Holo-[acyl-carrier-protein] synthase is a bacterial enzyme that activates acyl carrier protein for fatty acid synthesis. The site here spans helices and loops that mix charged, polar and hydrophobic side chains.

The target sequence: MQTAHIGTDIIEISRIRKAIKAHSQRILNKIFTKREQEYCLSLTNPYPSFAARFAAKEAVAKALGTGIGKVVRWKDIEILKSSKHPEVYLPERVYKELGISKVLLSISHSREYATAVAVTLI

The starting nanobody: QVQLVESGGGLVRPGGSLRLSCAASGSFGLIVRMGWYRQAPGKQRELVARISWVDSINYADSVKGRFTISRDNAKNAVYLQMNSLKPEDTAVYYCNAKLLSDLGRDYWGQGTQVTVSS

Predicted complex (target, then binder):
Amino acid sequence: MQTAHIGTDIIEISRIRKAIKAHSQRILNKIFTKREQEYCLSLTNPYPSFAARFAAKEAVAKALGTGIGKVVRWKDIEILKSSKHPEVYLPERVYKELGISKVLLSISHSREYATAVAVTLI
Amino acid sequence: QVQLVESGGGLVRPGGSLRLSCAASGSFGLIVRMGWYRQAPGKQRELVARISWVDSINYADSVKGRFTISRDNAKNAVYLQMNSLKPEDTAVYYCNAKLLSDLGRDYWGQGTQVTVSS
Repeated sequence: MQTAHIGTDIIEISRIRKAIKAHSQRILNKIFTKREQEYCLSLTNPYPSFAARFAAKEAVAKALGTGIGKVVRWKDIEILKSSKHPEVYLPERVYKELGISKVLLSISHSREYATAVAVTLI
Repeated sequence: QVQLVESGGGLVRPGGSLRLSCAASGSFGLIVRMGWYRQAPGKQRELVARISWVDSINYADSVKGRFTISRDNAKNAVYLQMNSLKPEDTAVYYCNAKLLSDLGRDYWGQGTQVTVSS
């Protein structure tokens, strides 16, 4: 294992809620994949889960060193729930172009905030 | 609020087809799921088919391969094409919707009768 980079992000859940309520399908389709939307919208309260995915995408992009933009777009980073841990899916081109072997992710939220930490491994 | 209006029910012989329609009207934001439930006399209401606004589809096992759900986002409408109908499909069919503004609540139409009989 080779050390790589770390990225973190924190976001107010209320900011995600307000953005989604104001822009609905437009922001959902801009930021979240179909699978992310299906999972989050299956919950009675989807906003902590949307906020956690937003923070996770920001954290991953920071750990990659690119930010969200032309190289890595919002929907290039997919955060899916598994039985044990949240999983990060990236296009194969991102791994090859940036020379990384793995992305580790941890997410957490309280009533008001969602946070994520991402670690890239070479 | 949102009102759901079903149409397309009726009497049909076994092996026949019907197409149900449900349109949402009134004041509402994004509809995140729409679908069809049915209730036969003496039985509980059961899911028939459901489609999310991202086109994730679920069917009851008893209708798979015979029924097709589709959605028209521009009209806020959902359709159920019912082929190879059997007497066991006889029921009142209800349109259902869930709204982004109130995910804790189901909205229901008044129902449309489907009768499959010789």

Numbering is sequential along each chain, without an antibody scheme. All structures and binding changes are computed rather than measured. Each variant edits the nanobody and is compared with the parent sequence, the best design so far.

If the nanobody acquires lysine in place of Ser52, asparagine in place of Ser56 and methionine in place of Leu103, which way does predicted binding move? Sharply downward, most likely. Both serines, in CDR2, meet the target's Glu38, Ser52 through a hydrogen bond, while Leu103 in CDR3 rests on its Pro46. Lysine could pair with glutamate but may be too long here; no reliable pose emerges to tell us.

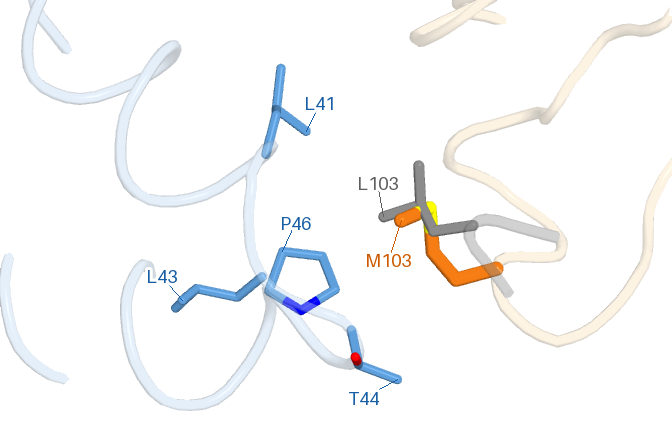
Methionine in place of Leu103 near the target's Thr44 and Pro46, with old side chains gray, new ones orange and target residues blue. These views use one predicted model apiece and draw its polar contacts as dashes; the text counts only contacts that most of the models share.

Is a variant with methionine in place of Leu30, proline in place of Arg33 and phenylalanine in place of Trp53 expected to gain or lose affinity? A heavy loss is predicted, with no convincing pose. Leu30 and Trp53 lie against the target's Gln25. Arg33 in CDR1 hydrogen-bonds to the backbone of its Leu41, and proline has no donor to offer.

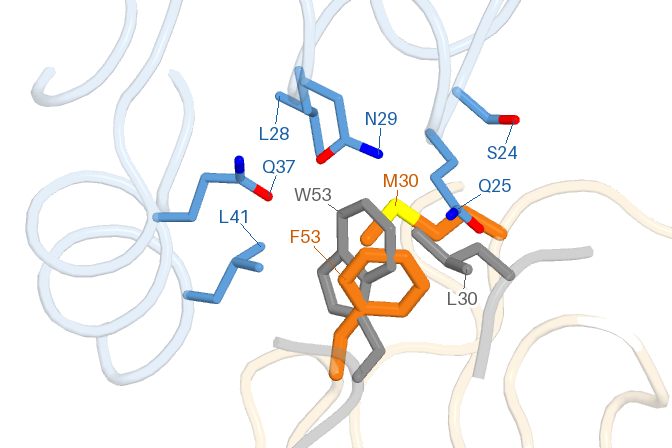
Phenylalanine in place of Trp53 and methionine in place of Leu30, near the target's Gln25, Leu28 and Asn29.

Would isoleucine in place of Val54, methionine in place of Leu100 and proline in place of Leu103 be a step backward? Yes, predicted binding worsens greatly, and placement becomes uncertain. Val54 sits against the target's Lys34 and Gln37, and Leu100 against its Ile20 and Ser24. All three edits stay nonpolar, suggesting that shape matters too.

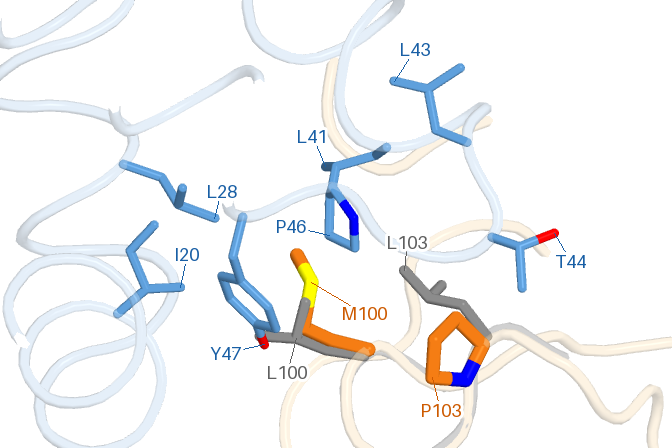
Methionine in place of Leu100 and proline in place of Leu103, overlaid on the parent's pose near the target's Ile20 and Pro46.

Would isoleucine in place of Trp53, threonine in place of Ser56 and aspartate in place of Ser101 make modelled binding weaker or stronger? Stronger, most likely. Ile53 keeps contact with the target's Gln25 but gives up its Leu28 and Asn29, and Thr56 stays against its Glu38. Asp101 grazes the target's Lys21, where serine had no steady partner. Opposite charges may help, though these contacts don't fully explain the gain. This variant becomes the parent sequence.

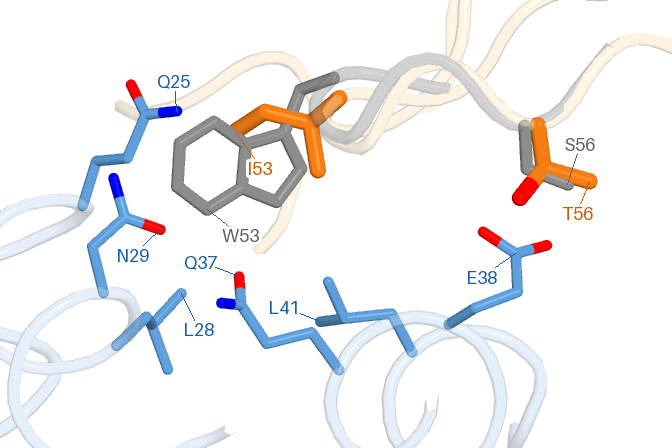
Isoleucine in place of Trp53 and threonine in place of Ser56, near the target's Gln25 and Glu38.

Given threonine in place of Val54, isoleucine in place of Leu99 and isoleucine in place of Gly104, where does binding go? Far downward, the prediction says. Thr54 trades valine's packing against the target's Glu38 for a hydrogen bond. Ile104 settles on the target's Thr44, which glycine only brushed, and position 99 still has no steady partner. The contacts leave the drop unexplained.

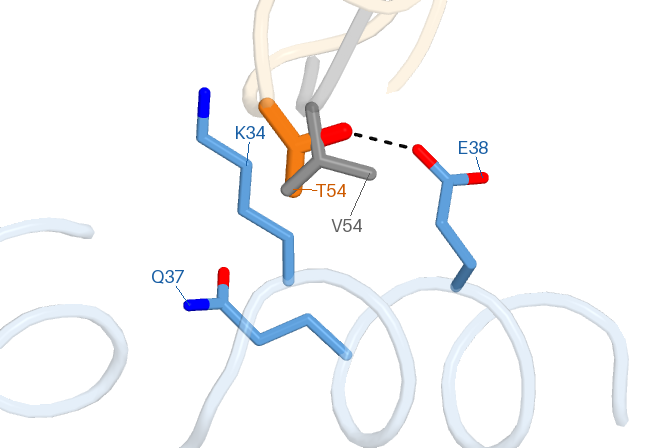
Threonine in place of Val54, beside the target's Lys34, Gln37 and Glu38.

Does computed affinity rise or fall with methionine in place of Leu30, histidine in place of Val54 and asparagine in place of Thr56? It is expected to fall steeply, and no dependable pose appears. Val54 nestles against the target's Lys34, Gln37 and Glu38, where a ring may not fit, though the neighboring contacts with its Gln25 and Glu38 are edited too.

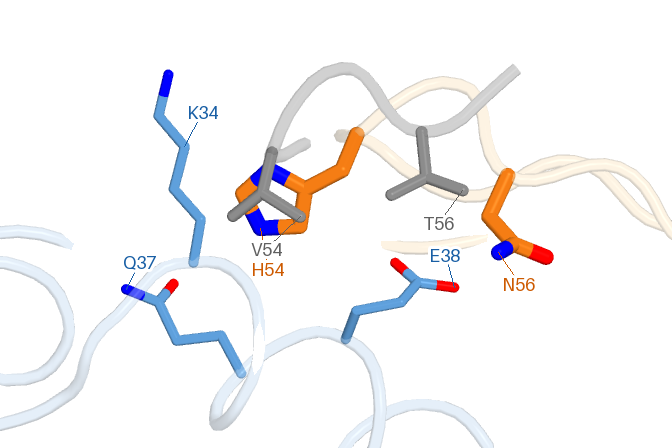
Histidine in place of Val54 and asparagine in place of Thr56, near the target's Lys34 and Glu38.

Is it a setback to put histidine in place of Ser52, histidine in place of Ile53 and leucine in place of Val54? Yes, a large predicted one. Three consecutive CDR2 residues grow, possibly crowding the target's Gln25 and Glu38 and costing Ser52's hydrogen bond. The pose is too uncertain to check.

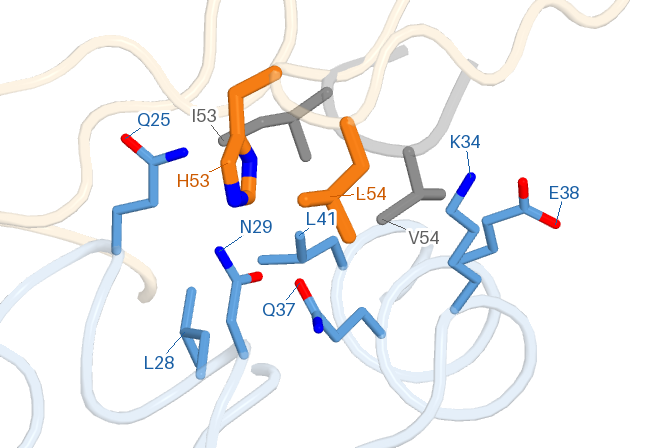
Leucine in place of Val54 and histidine in place of Ile53, near the target's Gln25 and Gln37.

Is the nanobody expected to bind more weakly or more strongly with asparagine in place of Leu30, asparagine in place of Ser52 and glutamine in place of Val54? Much more weakly, by prediction, with no settled pose. Amides seem natural partners for the target's Gln25, Gln37 and Glu38, but leucine and valine may be valuable for covering those side chains' carbon stems.

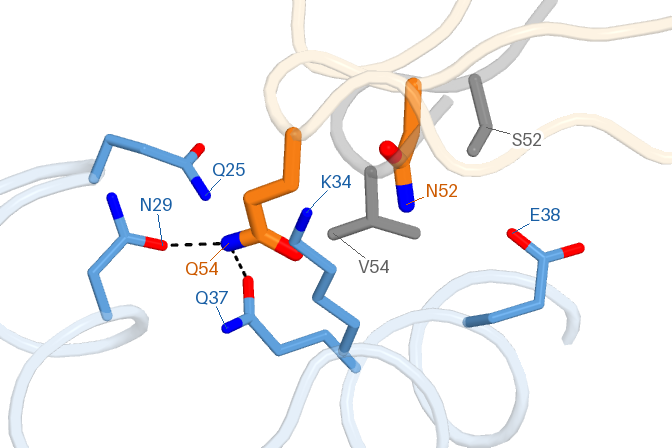
Glutamine in place of Val54 and asparagine in place of Ser52, near the target's Gln37 and Glu38.

Which way does predicted binding move with isoleucine in place of Val32, asparagine in place of Thr56 and tryptophan in place of Asp101? Downward, most likely. Ile32 and Asn56 keep their predecessors' contacts with the target's Leu41 and Glu38. Trp101 lies against its Lys21 more fully than aspartate did, so the lost negative charge may outweigh the added packing.

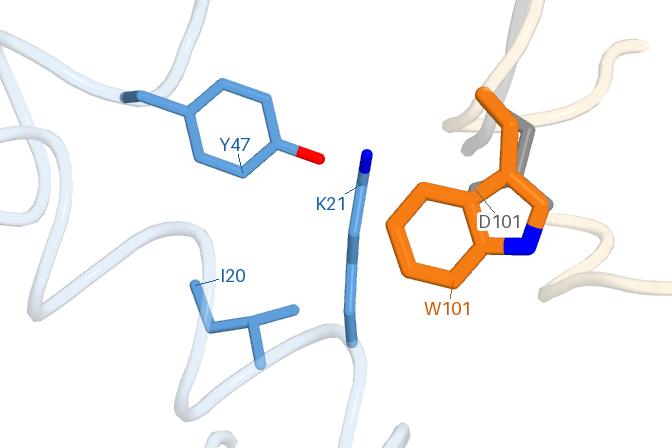
Tryptophan in place of Asp101, near the target's Ile20, Lys21 and Tyr47.

Is modelled affinity gained or lost with alanine in place of Val54, glutamine in place of Thr56 and tyrosine in place of Leu100? The predicted loss is large, and the nanobody cannot be placed reliably. Alanine offers less surface to the target's Lys34 and Gln37, and glutamine adds length beside its Glu38. Tyrosine may overfill the space where Leu100 skims the target's Ile20, Leu41, Pro46 and Tyr47.

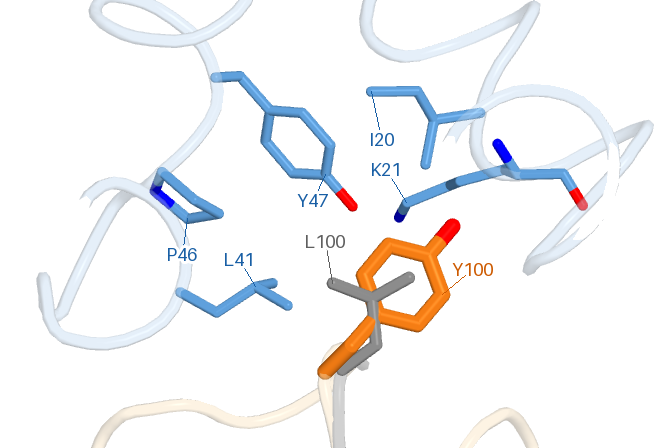
Tyrosine in place of Leu100, overlaid on the parent's pose near the target's Ile20, Pro46 and Tyr47.

Would leucine in place of Ile53, threonine in place of Val54 and isoleucine in place of Gly104 be a step backward? Yes, modelled binding worsens badly, without a trustworthy pose. The edits alter side chains facing the target's Gln25, Lys34 and Thr44. Thr54 and Ile104 have now fared poorly together twice, so their effects remain entangled.

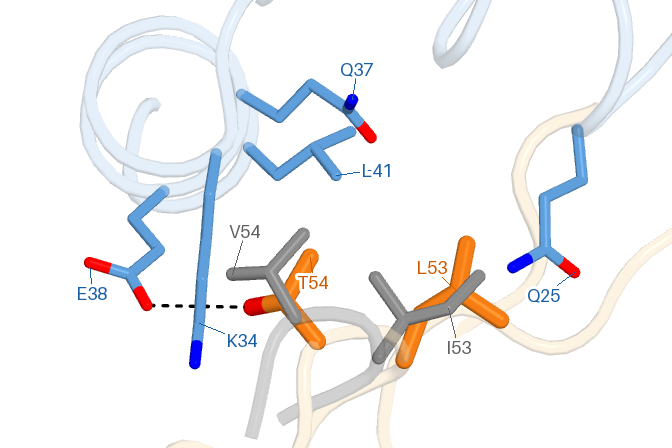
Threonine in place of Val54 and leucine in place of Ile53, near the target's Gln25 and Lys34.

Would glutamate in place of Asp102, isoleucine in place of Leu103 and isoleucine in place of Gly104 make predicted binding weaker or stronger? Much stronger, most likely. Asp102 had no steady partner, whereas the longer Glu102 forms salt bridges with the target's Arg17 and Lys21. Position 103 moves from the target's Pro46 to its Thr44 and Asn45. Ile104 covers the target's Leu41 and Pro46 and makes a backbone-to-backbone hydrogen bond with its Thr44.

Unedited residues join in: Leu100 rests on the target's Pro46, while Asp101 gains a salt bridge to its Lys21 and a backbone hydrogen bond with its Tyr47. The hydrogen bonds from Arg33 and Ser52 disappear, but the closer CDR3 fit appears to repay that. No edit can take sole credit, and all three carry into the new parent sequence.

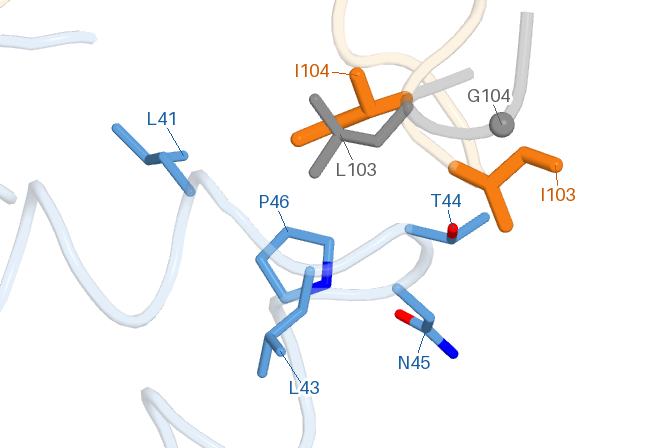
Isoleucine in place of both Leu103 and Gly104, with the binders superimposed near the target's Leu41, Thr44 and Pro46.

If the parent sequence acquires lysine in place of Thr56, aspartate in place of Glu102 and threonine in place of Ile103, where does computed binding head? Far downward, most likely, with no clear pose. Thr56's hydrogen bond to the target's Glu38 is replaced, as is Ile103's nonpolar cover over its Thr44 and Asn45. Aspartate keeps the charge but may fall short of the target's Arg17 and Lys21.

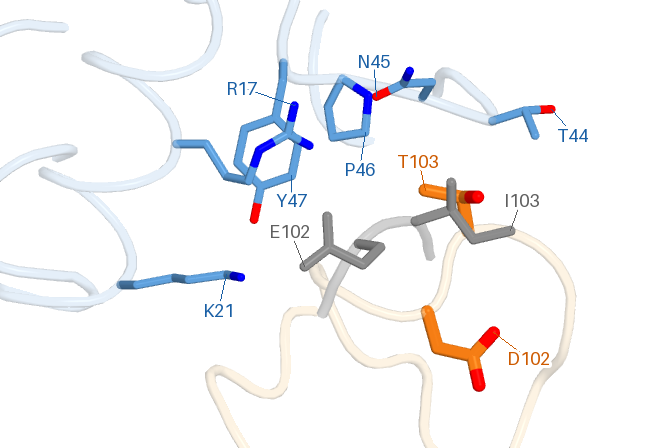
Threonine in place of Ile103 and aspartate in place of Glu102, near the target's Arg17, Lys21 and Asn45.

Do arginine in place of Val32, arginine in place of Asp101 and valine in place of Ile104 add predicted affinity or cost it? The expected cost is severe, and the pose is unresolved. Arg101 probably repels the target's Lys21, formerly a salt bridge partner. Arg32 brings charge toward the target's hydrophobic Leu41, where Val104 also offers less cover.

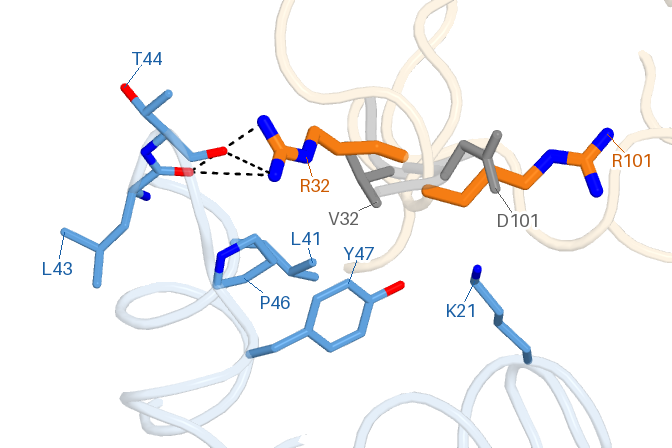
Arginine in place of both Val32 and Asp101, near the target's Leu41 and Lys21.

Does the design slip with valine in place of Arg33, tryptophan in place of Glu102 and tyrosine in place of Ile103? Yes, predicted binding drops a long way, and the pose shifts. Trp102 leans on the target's Arg17 but cannot replace the salt bridges, a plausible cause. Tyr103 keeps the target's Asn45 but loses its Thr44, and Val33 gives up arginine's faint contact with its Leu41 and Ser42.

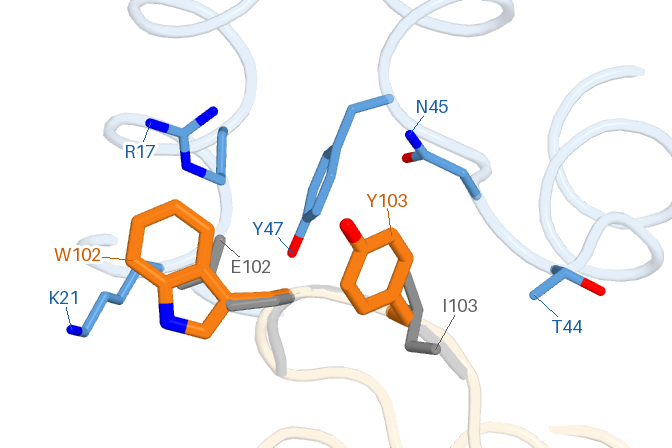
Tryptophan in place of Glu102 and tyrosine in place of Ile103, near the target's Arg17, Lys21 and Asn45.

Is predicted binding weaker or stronger with tyrosine in place of Leu30, leucine in place of Arg33 and leucine in place of Ile104? Far weaker, the computation suggests, with no credible pose. Tyrosine adds bulk where Leu30 meets the target's Ser24 and Gln25, and leucine branches differently from Ile104 over its Leu41 and Pro46. Either might spoil the fit, as might losing Arg33.

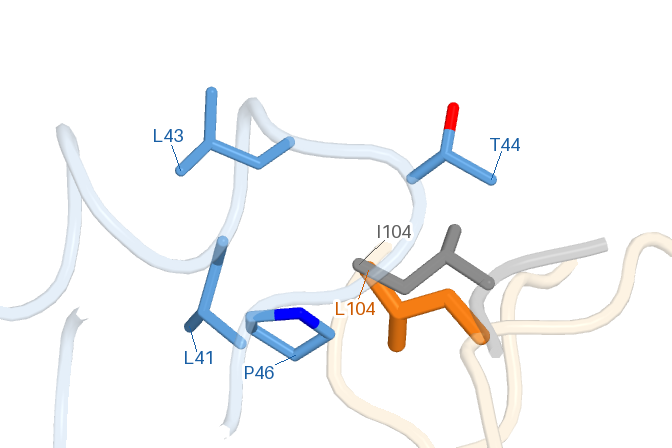
Leucine in place of Ile104, near the target's Leu41, Thr44 and Pro46.

The best design carries Ile53, Thr56, Asp101, Glu102, Ile103 and Ile104. It has a confidently modelled interface and is predicted to bind far better than the starting nanobody.

Its sequence: QVQLVESGGGLVRPGGSLRLSCAASGSFGLIVRMGWYRQAPGKQRELVARISIVDTINYADSVKGRFTISRDNAKNAVYLQMNSLKPEDTAVYYCNAKLLDEIIRDYWGQGTQVTVSS

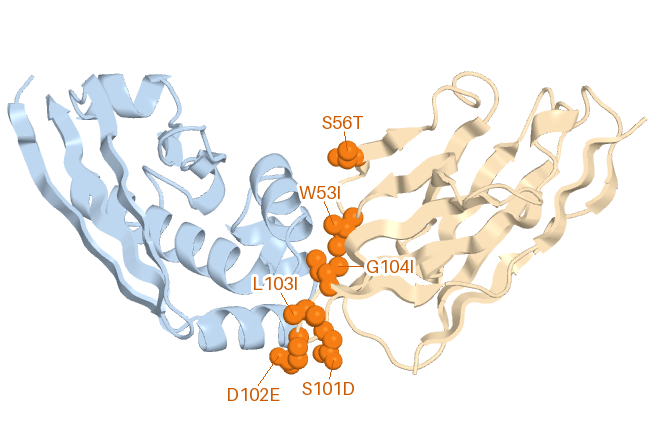
The final complex, with the target pale blue, the nanobody pale orange and side chains that differ from the start as orange spheres.

For this target, the predictions favor a CDR3 that combines charge with compact hydrophobic packing. Aspartate at 101 and glutamate at 102 answer the target's Lys21 and Arg17, while Leu100, Ile103 and Ile104 cover its Leu41 and its Thr44 to Tyr47 stretch. In the other loops, they favor Leu30 and Ile53 against the target's Gln25, Val32 against its Leu41, Val54 against its Lys34, Gln37 and Glu38, and a small hydrogen-bonding threonine at 56 beside that glutamate.

They discourage removing or reversing the CDR3 negative charges, shortening Glu102, crowding CDR2 and replacing Val54, where every alternative tried belongs to a variant predicted to be far worse. Because edits always come in groups, these preferences are firmer for the combination than for any single position.